The starting design is a 74-residue minibinder that rests three helices against a largely loop-built surface of adenine phosphoribosyltransferase from Dichelobacter nodosus. All structures and binding outcomes here are computed predictions, not measurements.

Target sequence: MNMDWKNLIINIPDYPKAGINFKDITPLLANGAGFKAAIEEMAMICERQNAIPDVLACPEARGFIFAAALAHRLGIGFIPLRKPHKLPREVAHINYGLEYGEDCLEVHKQDIKKGMRIMMVDDVLATGGTMHACMNLLQSLGAEIIGAMFLLELTALKGREKLGTAAVYSLIQD

Starting binder: MSAGEAEAMLKIIYYALAVLLGPAHGRRQADLAEDPATSDEEVERYFDELLEEFGDDYRSDLEEFRRMWRRARQ

A model of the two together, with the target as the first chain:
Amino acid sequence: MNMDWKNLIINIPDYPKAGINFKDITPLLANGAGFKAAIEEMAMICERQNAIPDVLACPEARGFIFAAALAHRLGIGFIPLRKPHKLPREVAHINYGLEYGEDCLEVHKQDIKKGMRIMMVDDVLATGGTMHACMNLLQSLGAEIIGAMFLLELTALKGREKLGTAAVYSLIQD
Amino acid sequence: MSAGEAEAMLKIIYYALAVLLGPAHGRRQADLAEDPATSDEEVERYFDELLEEFGDDYRSDLEEFRRMWRRARQ
Repeated sequence: MNMDWKNLIINIPDYPKAGINFKDITPLLANGAGFKAAIEEMAMICERQNAIPDVLACPEARGFIFAAALAHRLGIGFIPLRKPHKLPREVAHINYGLEYGEDCLEVHKQDIKKGMRIMMVDDVLATGGTMHACMNLLQSLGAEIIGAMFLLELTALKGREKLGTAAVYSLIQD
Repeated sequence: MSAGEAEAMLKIIYYALAVLLGPAHGRRQADLAEDPATSDEEVERYFDELLEEFGDDYRSDLEEFRRMWRRARQ
């Protein structure tokens, strides 16, 4: 059961092109026991590392699947970070895309307290740019980022290095 | 950069695009790269299209992939 959940991820060889092994996670999402087991592995990492956070935080959108499920499993909440104009209460924001100057993420200012221990969550770690910006925003509000948790890490993109001092946990490294 | 290193970098981009945006987008970039008649302008135009459609969620990744592509083509 527990180690079998990775077997639910279909490997599609030579897709989209020769030499690439595409991982399709949708059978994992569709299987209740498998999805539960994947979330349990995330929770066990938090527990074993003495890294149970006060709250999770996740940039929109696909990562909310994992952030919500893990928050439920841990008995805590999660706080979304979203693109501008989507959150209804007072926000803090960060601009981070130097090439265009238009990348911005927002979080409800009142939801972040000084010293709050936050685990970041997302489905995929690619280049790490968005996650890095999220962590900087939350730290600027006084939160302690105790780590970042991902289902899939695309290791060739070196996103882990972008995230610097925070502990990075990924269940699958490709 | 060597031809082998450039090919490896391009495959990382195709895979990442397939993971983030869906397999068709990774395949489209791969097809552009394989066609010796493809101009740099055609590739840049496709990145512009990706940024228009997916930039709200993936701008930082897409801009890095564009930079990687440019390096691989030099």

On helix 1, binder Tyr15, Ala18 and Val19 cover a hydrophobic patch that includes target Ile20, Phe22, Val124 and Leu154. Helix 2 follows the target loop from Tyr15 to Lys17, and helix 3 reaches target Lys83, Asp103, Thr127 and Leu157. Each variant is made from and compared with the baseline, the best design so far.

What happens with lysine in place of binder Tyr15?

Result: Predicted binding is about the same, so the baseline stays. Tyrosine's hydrogen bond to target Asp174 becomes a salt bridge, while its packing against target Phe22 and Leu154 disappears. The gain and loss may cancel.

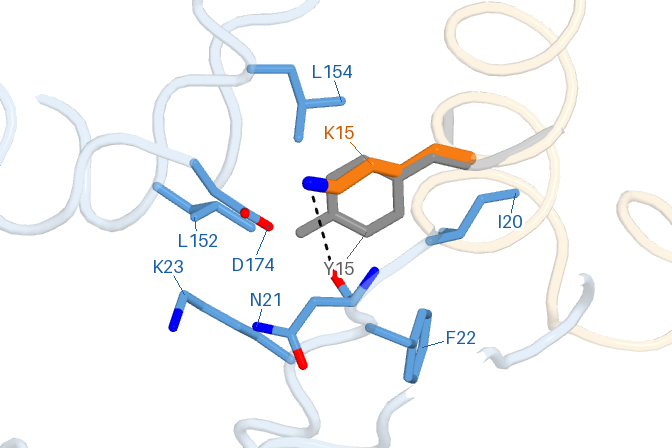
Lysine in place of binder Tyr15 near target Ile20 and Asp174, with the old side chain gray, the new one orange and target residues blue. The close-ups each come from a single predicted structure, whose polar contacts are dashed; the text goes by what most predictions agree on, which may be fewer bonds.

How does histidine fare in place of binder Pro23?

Result: The variant is predicted to bind worse and is dropped. Proline, on helix 2, rests against target Tyr15. The variant has no reliable modelled position, so its contacts cannot supply a reason.

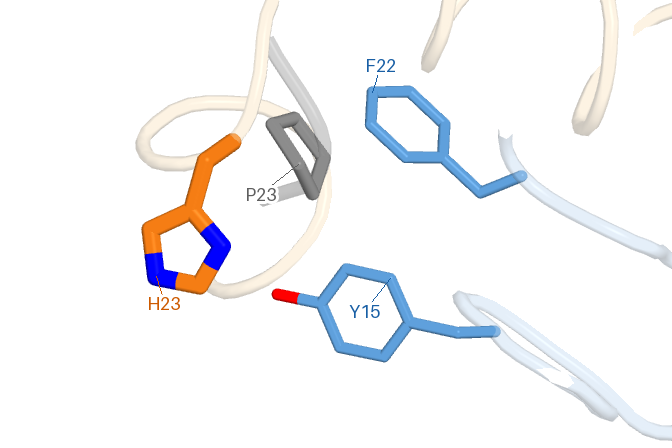
Histidine in place of binder Pro23, overlaid on the baseline pose beside target Tyr15 and Phe22.

What about tyrosine in place of binder Ala30, with tryptophan in place of Asp56?

Result: The pair is predicted to be harmless, but brings no gain and is not kept. Tyrosine touches target Lys17 as alanine does. Tryptophan trades a backbone hydrogen bond to target Lys83 for packing against that residue and Leu105.

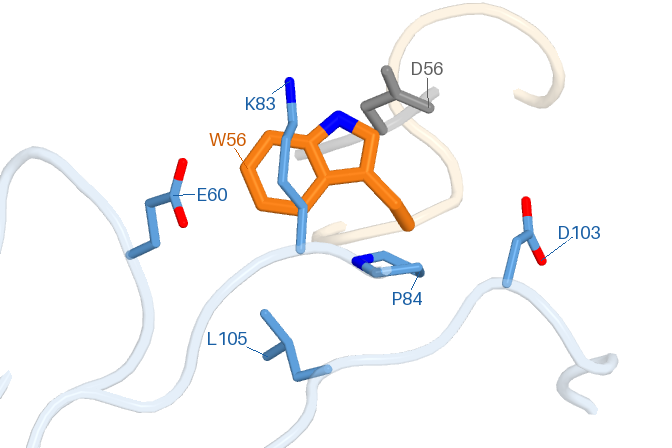
Tryptophan in place of binder Asp56, near target Lys83 and Leu105.

What follows from lysine in place of binder Arg27 and asparagine in place of Asp56?

Result: This variant is predicted to bind better and becomes the baseline. Lysine keeps arginine's contact with target Pro16, despite the like charge of nearby Lys17. Binder position 56 shifts from a backbone hydrogen bond with target Lys83 to packing against Asp103. Removing a negative charge there might help, but neither substitution is tested alone.

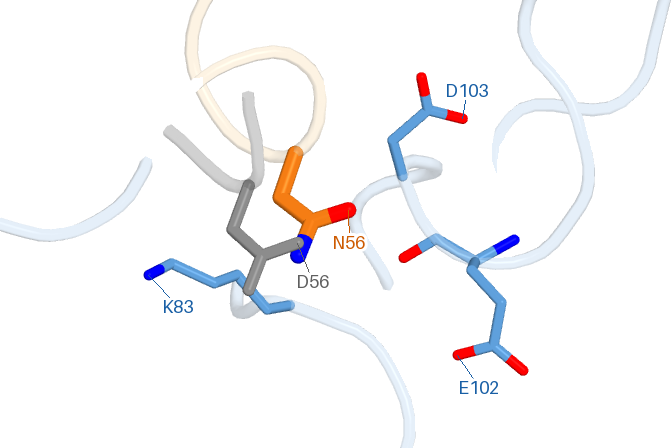
Asparagine in place of binder Asp56, near target Lys83 and Asp103.

On this baseline, what does histidine do in place of binder Pro23?

Result: The variant is expected to be a much weaker binder, and proline stays. Here proline nestles against target Tyr15, Pro16 and Phe22. Histidine may disturb that fit, though the variant's placement is too uncertain to tell.

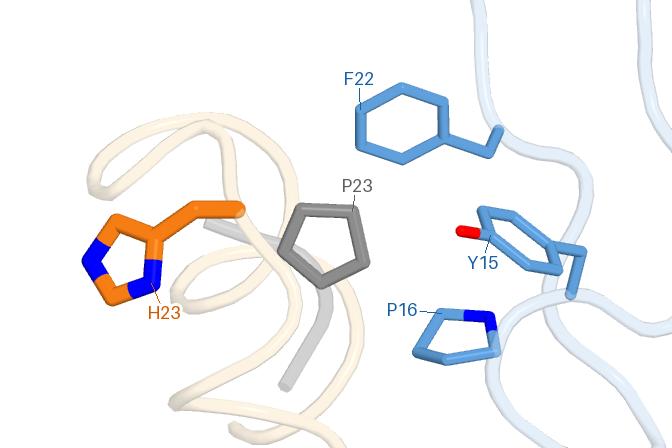
Histidine in place of binder Pro23, overlaid on the baseline pose near target Tyr15, Pro16 and Phe22.

What if the binder has threonine in place of Ile12, lysine in place of Tyr15 and tryptophan in place of Glu63?

Result: Together they are predicted to be helpful, and all three carry forward. Threonine keeps isoleucine's contacts with target Ala156 and Leu157, and lysine again pairs with target Asp174. On helix 3, tryptophan reaches target Tyr100, whereas glutamate has no lasting partner. Lysine alone made little difference earlier, so the gain may come from the other two or from the combination.

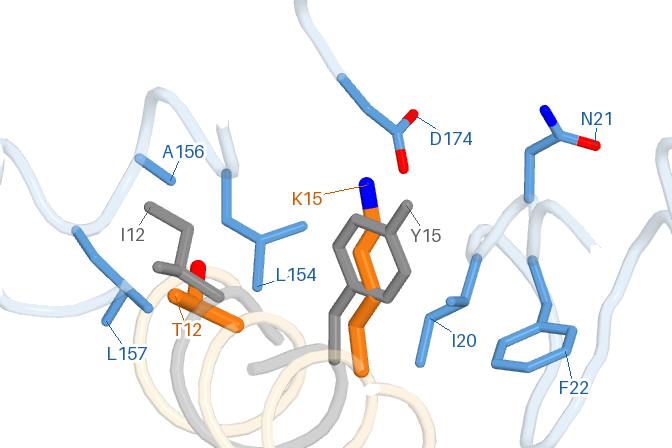
Lysine and threonine in place of binder Tyr15 and Ile12, near target Ala156, Leu157 and Asp174.

How does the binder respond to methionine in place of Ala18 plus histidine in place of Pro23?

Result: It is predicted to bind far worse, and neither is kept. Both original residues touch target Phe22, so two larger side chains might crowd it. Without a dependable pose, that remains a guess.

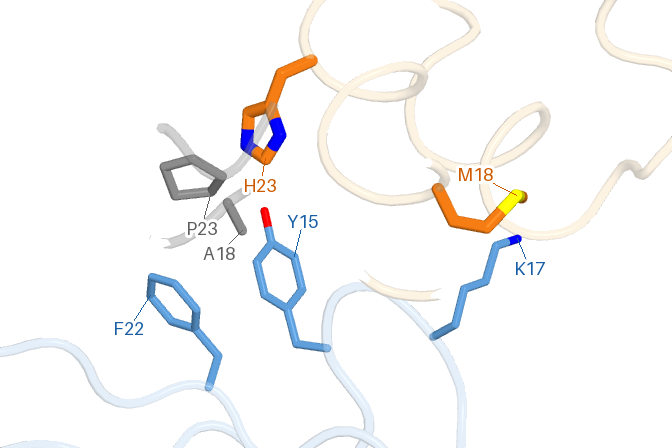
Methionine and histidine in place of binder Ala18 and Pro23, overlaid on the baseline pose near target Tyr15 and Phe22.

What does glutamate do in place of binder Lys15?

Result: The substitution is predicted to be harmful, so lysine stays. Glutamate still touches target Ile20 but loses the salt bridge to target Asp174. Putting one acid near another probably adds to the cost.

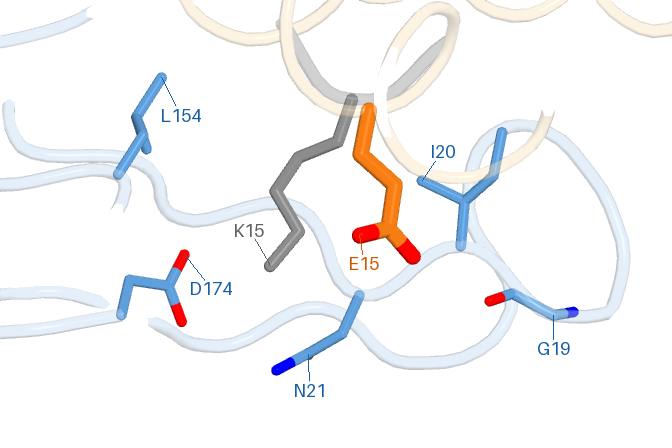
Glutamate in place of binder Lys15, near target Ile20 and Asp174.

What about methionine alone in place of binder Ala18?

Result: A much weaker binder is expected, and the baseline holds. Alanine touches only target Phe22, while methionine also reaches target Tyr15 and Pro16. However, binder Lys15 loses contact with target Ile20, and binder Val19 with target Phe22. In this setting, the added bulk may unseat helix 1.

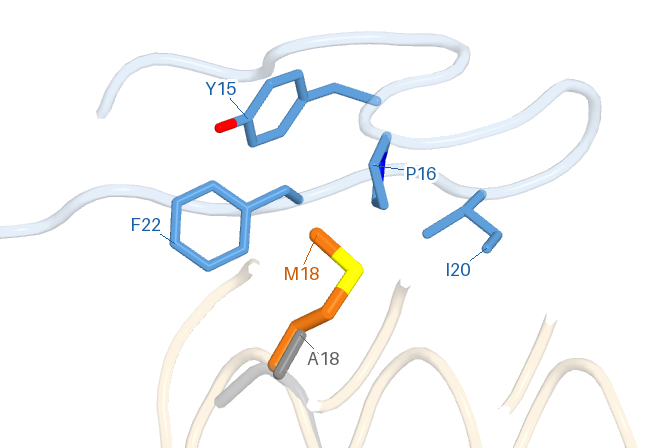
Methionine in place of binder Ala18, near target Tyr15, Pro16 and Phe22.

What comes of histidine in place of binder Pro23 with methionine in place of Gln29?

Result: The variant is predicted to bind better, and both join the baseline. Histidine preserves proline's packing against target Tyr15 and Phe22 and adds a hydrogen bond to that tyrosine. Binder position 29 has no consistent target contact before or after. Given its earlier showings, histidine seems to depend on its surroundings, perhaps on Met29 or on the substitutions already adopted.

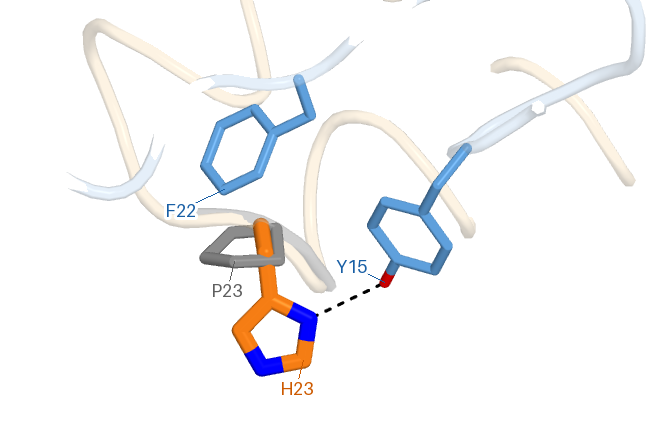
Histidine in place of binder Pro23, beside target Tyr15 and Phe22.

How does arginine fare in place of binder Trp63?

Result: This variant is expected to be a stronger binder and becomes the baseline. Tryptophan's packing and hydrogen bond with target Tyr100 vanish, and arginine only grazes target Gly97, Leu98 and Glu99. The benefit may be indirect: binder Asp61 gains packing against target Thr127 and a hydrogen bond to its backbone, while binder Ala18 regains target Pro16.

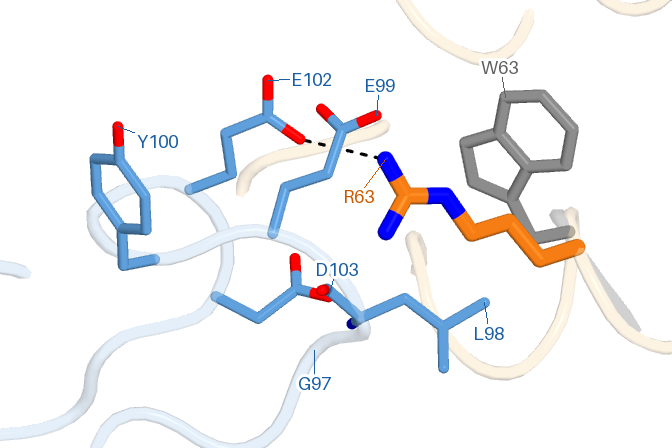
Arginine in place of binder Trp63, beside the target loop from Gly97 to Tyr100.

What if the binder takes methionine in place of Ala18, aspartate in place of Asn56 and leucine in place of Phe65?

Result: Predicted binding hardly changes, and none is adopted. Methionine adds contact with target Tyr15, and aspartate keeps the backbone hydrogen bond to target Lys83. Leucine gives up phenylalanine's packing against target Thr127 and only brushes Leu157. These contacts do not explain why methionine is tolerated here.

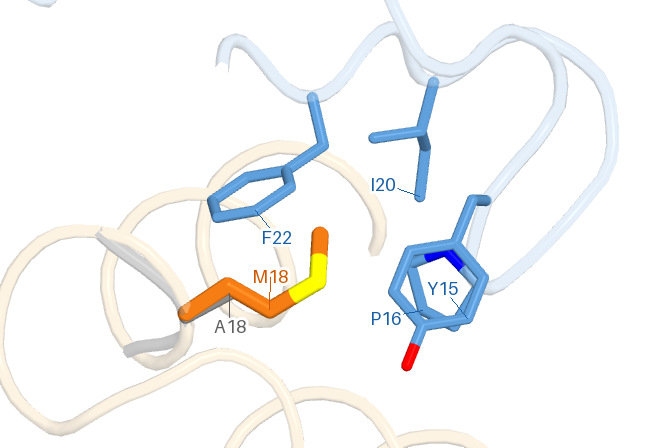
Methionine in place of binder Ala18, with target Tyr15, Pro16, Ile20 and Phe22.

What happens with isoleucine in place of binder Ala18 and alanine in place of Asp61?

Result: The pair is predicted to be very harmful and is discarded. No trustworthy pose emerges. Branched isoleucine may fit poorly against target Pro16 and Phe22, and alanine's side chain cannot reproduce aspartate's hydrogen bonds to target Thr127. Either could be responsible.

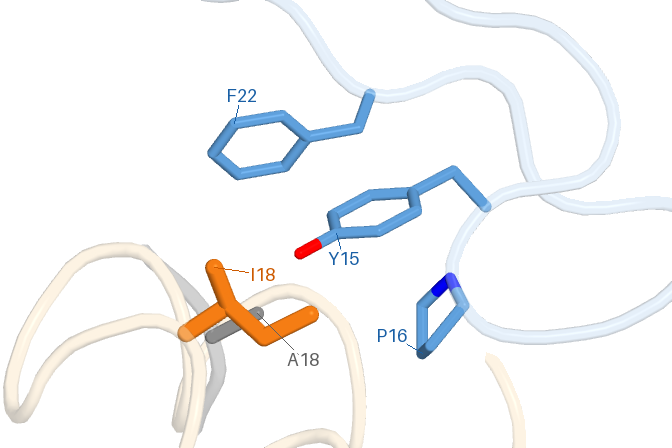
Isoleucine in place of binder Ala18, near target Tyr15, Pro16 and Phe22.

What about tyrosine in place of binder Thr12 and phenylalanine in place of Gly55?

Result: The variant is predicted to bind far worse, leaving the baseline unchanged. Threonine sits against target Ala156 and Leu157, and glycine lies just within reach of target Asp103. One or both sites may lack room for a ring, but the variant cannot be placed with confidence.

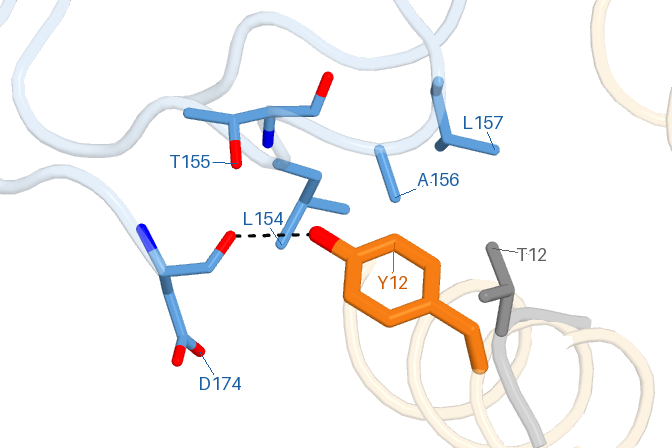
Tyrosine in place of binder Thr12, near target Ala156 and Leu157.

What does aspartate alone do in place of binder Asn56?

Result: It is predicted to be harmless but no improvement, so asparagine stays. The hydrogen bond to target Lys83 survives, as it uses the binder's backbone. This hints that the earlier paired gain owes more to binder Lys27, although the baseline has since changed.

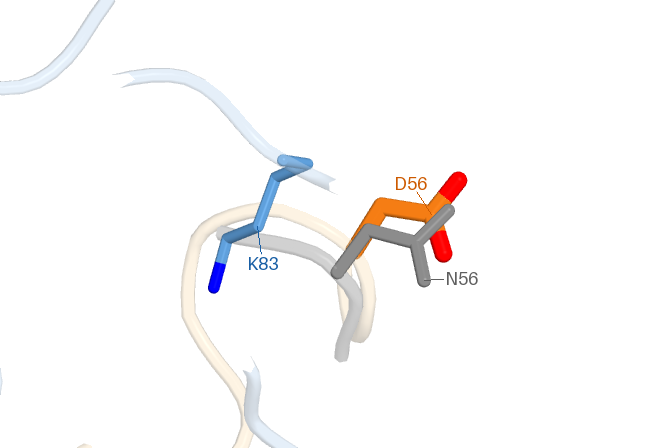
Aspartate in place of binder Asn56, beside target Lys83.

How does the binder fare with asparagine in place of His23 and threonine in place of Ser60?

Result: It is expected to be a much weaker binder, and both are set aside. Asparagine still touches target Tyr15 and Phe22, but the hydrogen bond to that tyrosine now comes from the binder's backbone. Threonine presses against target Gly129, which serine only skims. Binder Ala18 and Lys27 both lose target Pro16, and Lys27 loses target Tyr15, suggesting a looser hold on that loop. Neither substitution can be singled out.

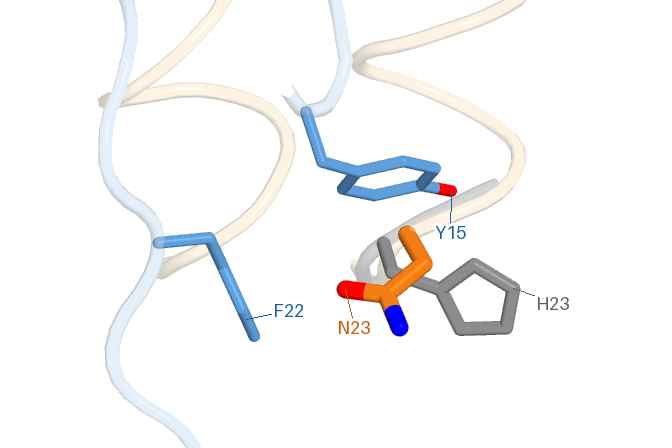
Asparagine in place of binder His23, beside target Tyr15 and Phe22.

The best design overall carries Thr12, Lys15, His23, Lys27, Met29, Asn56 and Arg63. It is predicted to bind far better than the start, with a confidently modelled interface.

Final binder: MSAGEAEAMLKTIYKALAVLLGHAHGKRMADLAEDPATSDEEVERYFDELLEEFGNDYRSDLREFRRMWRRARQ

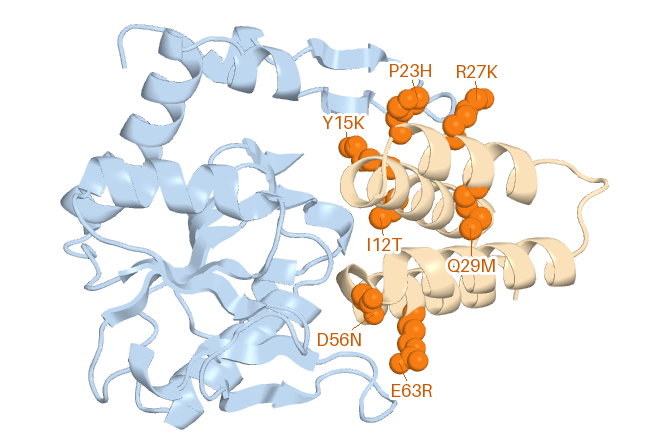
The final complex, with the target pale blue, the binder pale orange and side chains that differ from the start as orange spheres.

For this target, the predictions favor a helix 1 that lies close against the hydrophobic patch, with compact binder Ala18 and Val19 on target Phe22 and a modest side chain such as Thr12 against target Ala156 and Leu157. Binder position 15 suits lysine or tyrosine, both able to bond with target Asp174.

On helix 2, they favor a ring at binder position 23 against target Tyr15 and Phe22: proline, or a hydrogen-bonding histidine in a suitable background, here one that includes Met29. Binder Lys27 lends its long side chain to the same loop. On helix 3, the favored design has Asp61 hydrogen bonding to target Thr127, with hydrophobic Phe65 and Met68 covering target Leu157. Binder position 56 accepts quite different side chains.

The predictions argue against an acid at binder position 15 and usually against bulk at 18. They also disfavor aromatic rings at 12 and 55 together, Ile18 with Ala61, and Asn23 with Thr60. Because positions 18 and 23 respond differently in different backgrounds, substitutions there are best rechecked whenever the rest of the binder changes.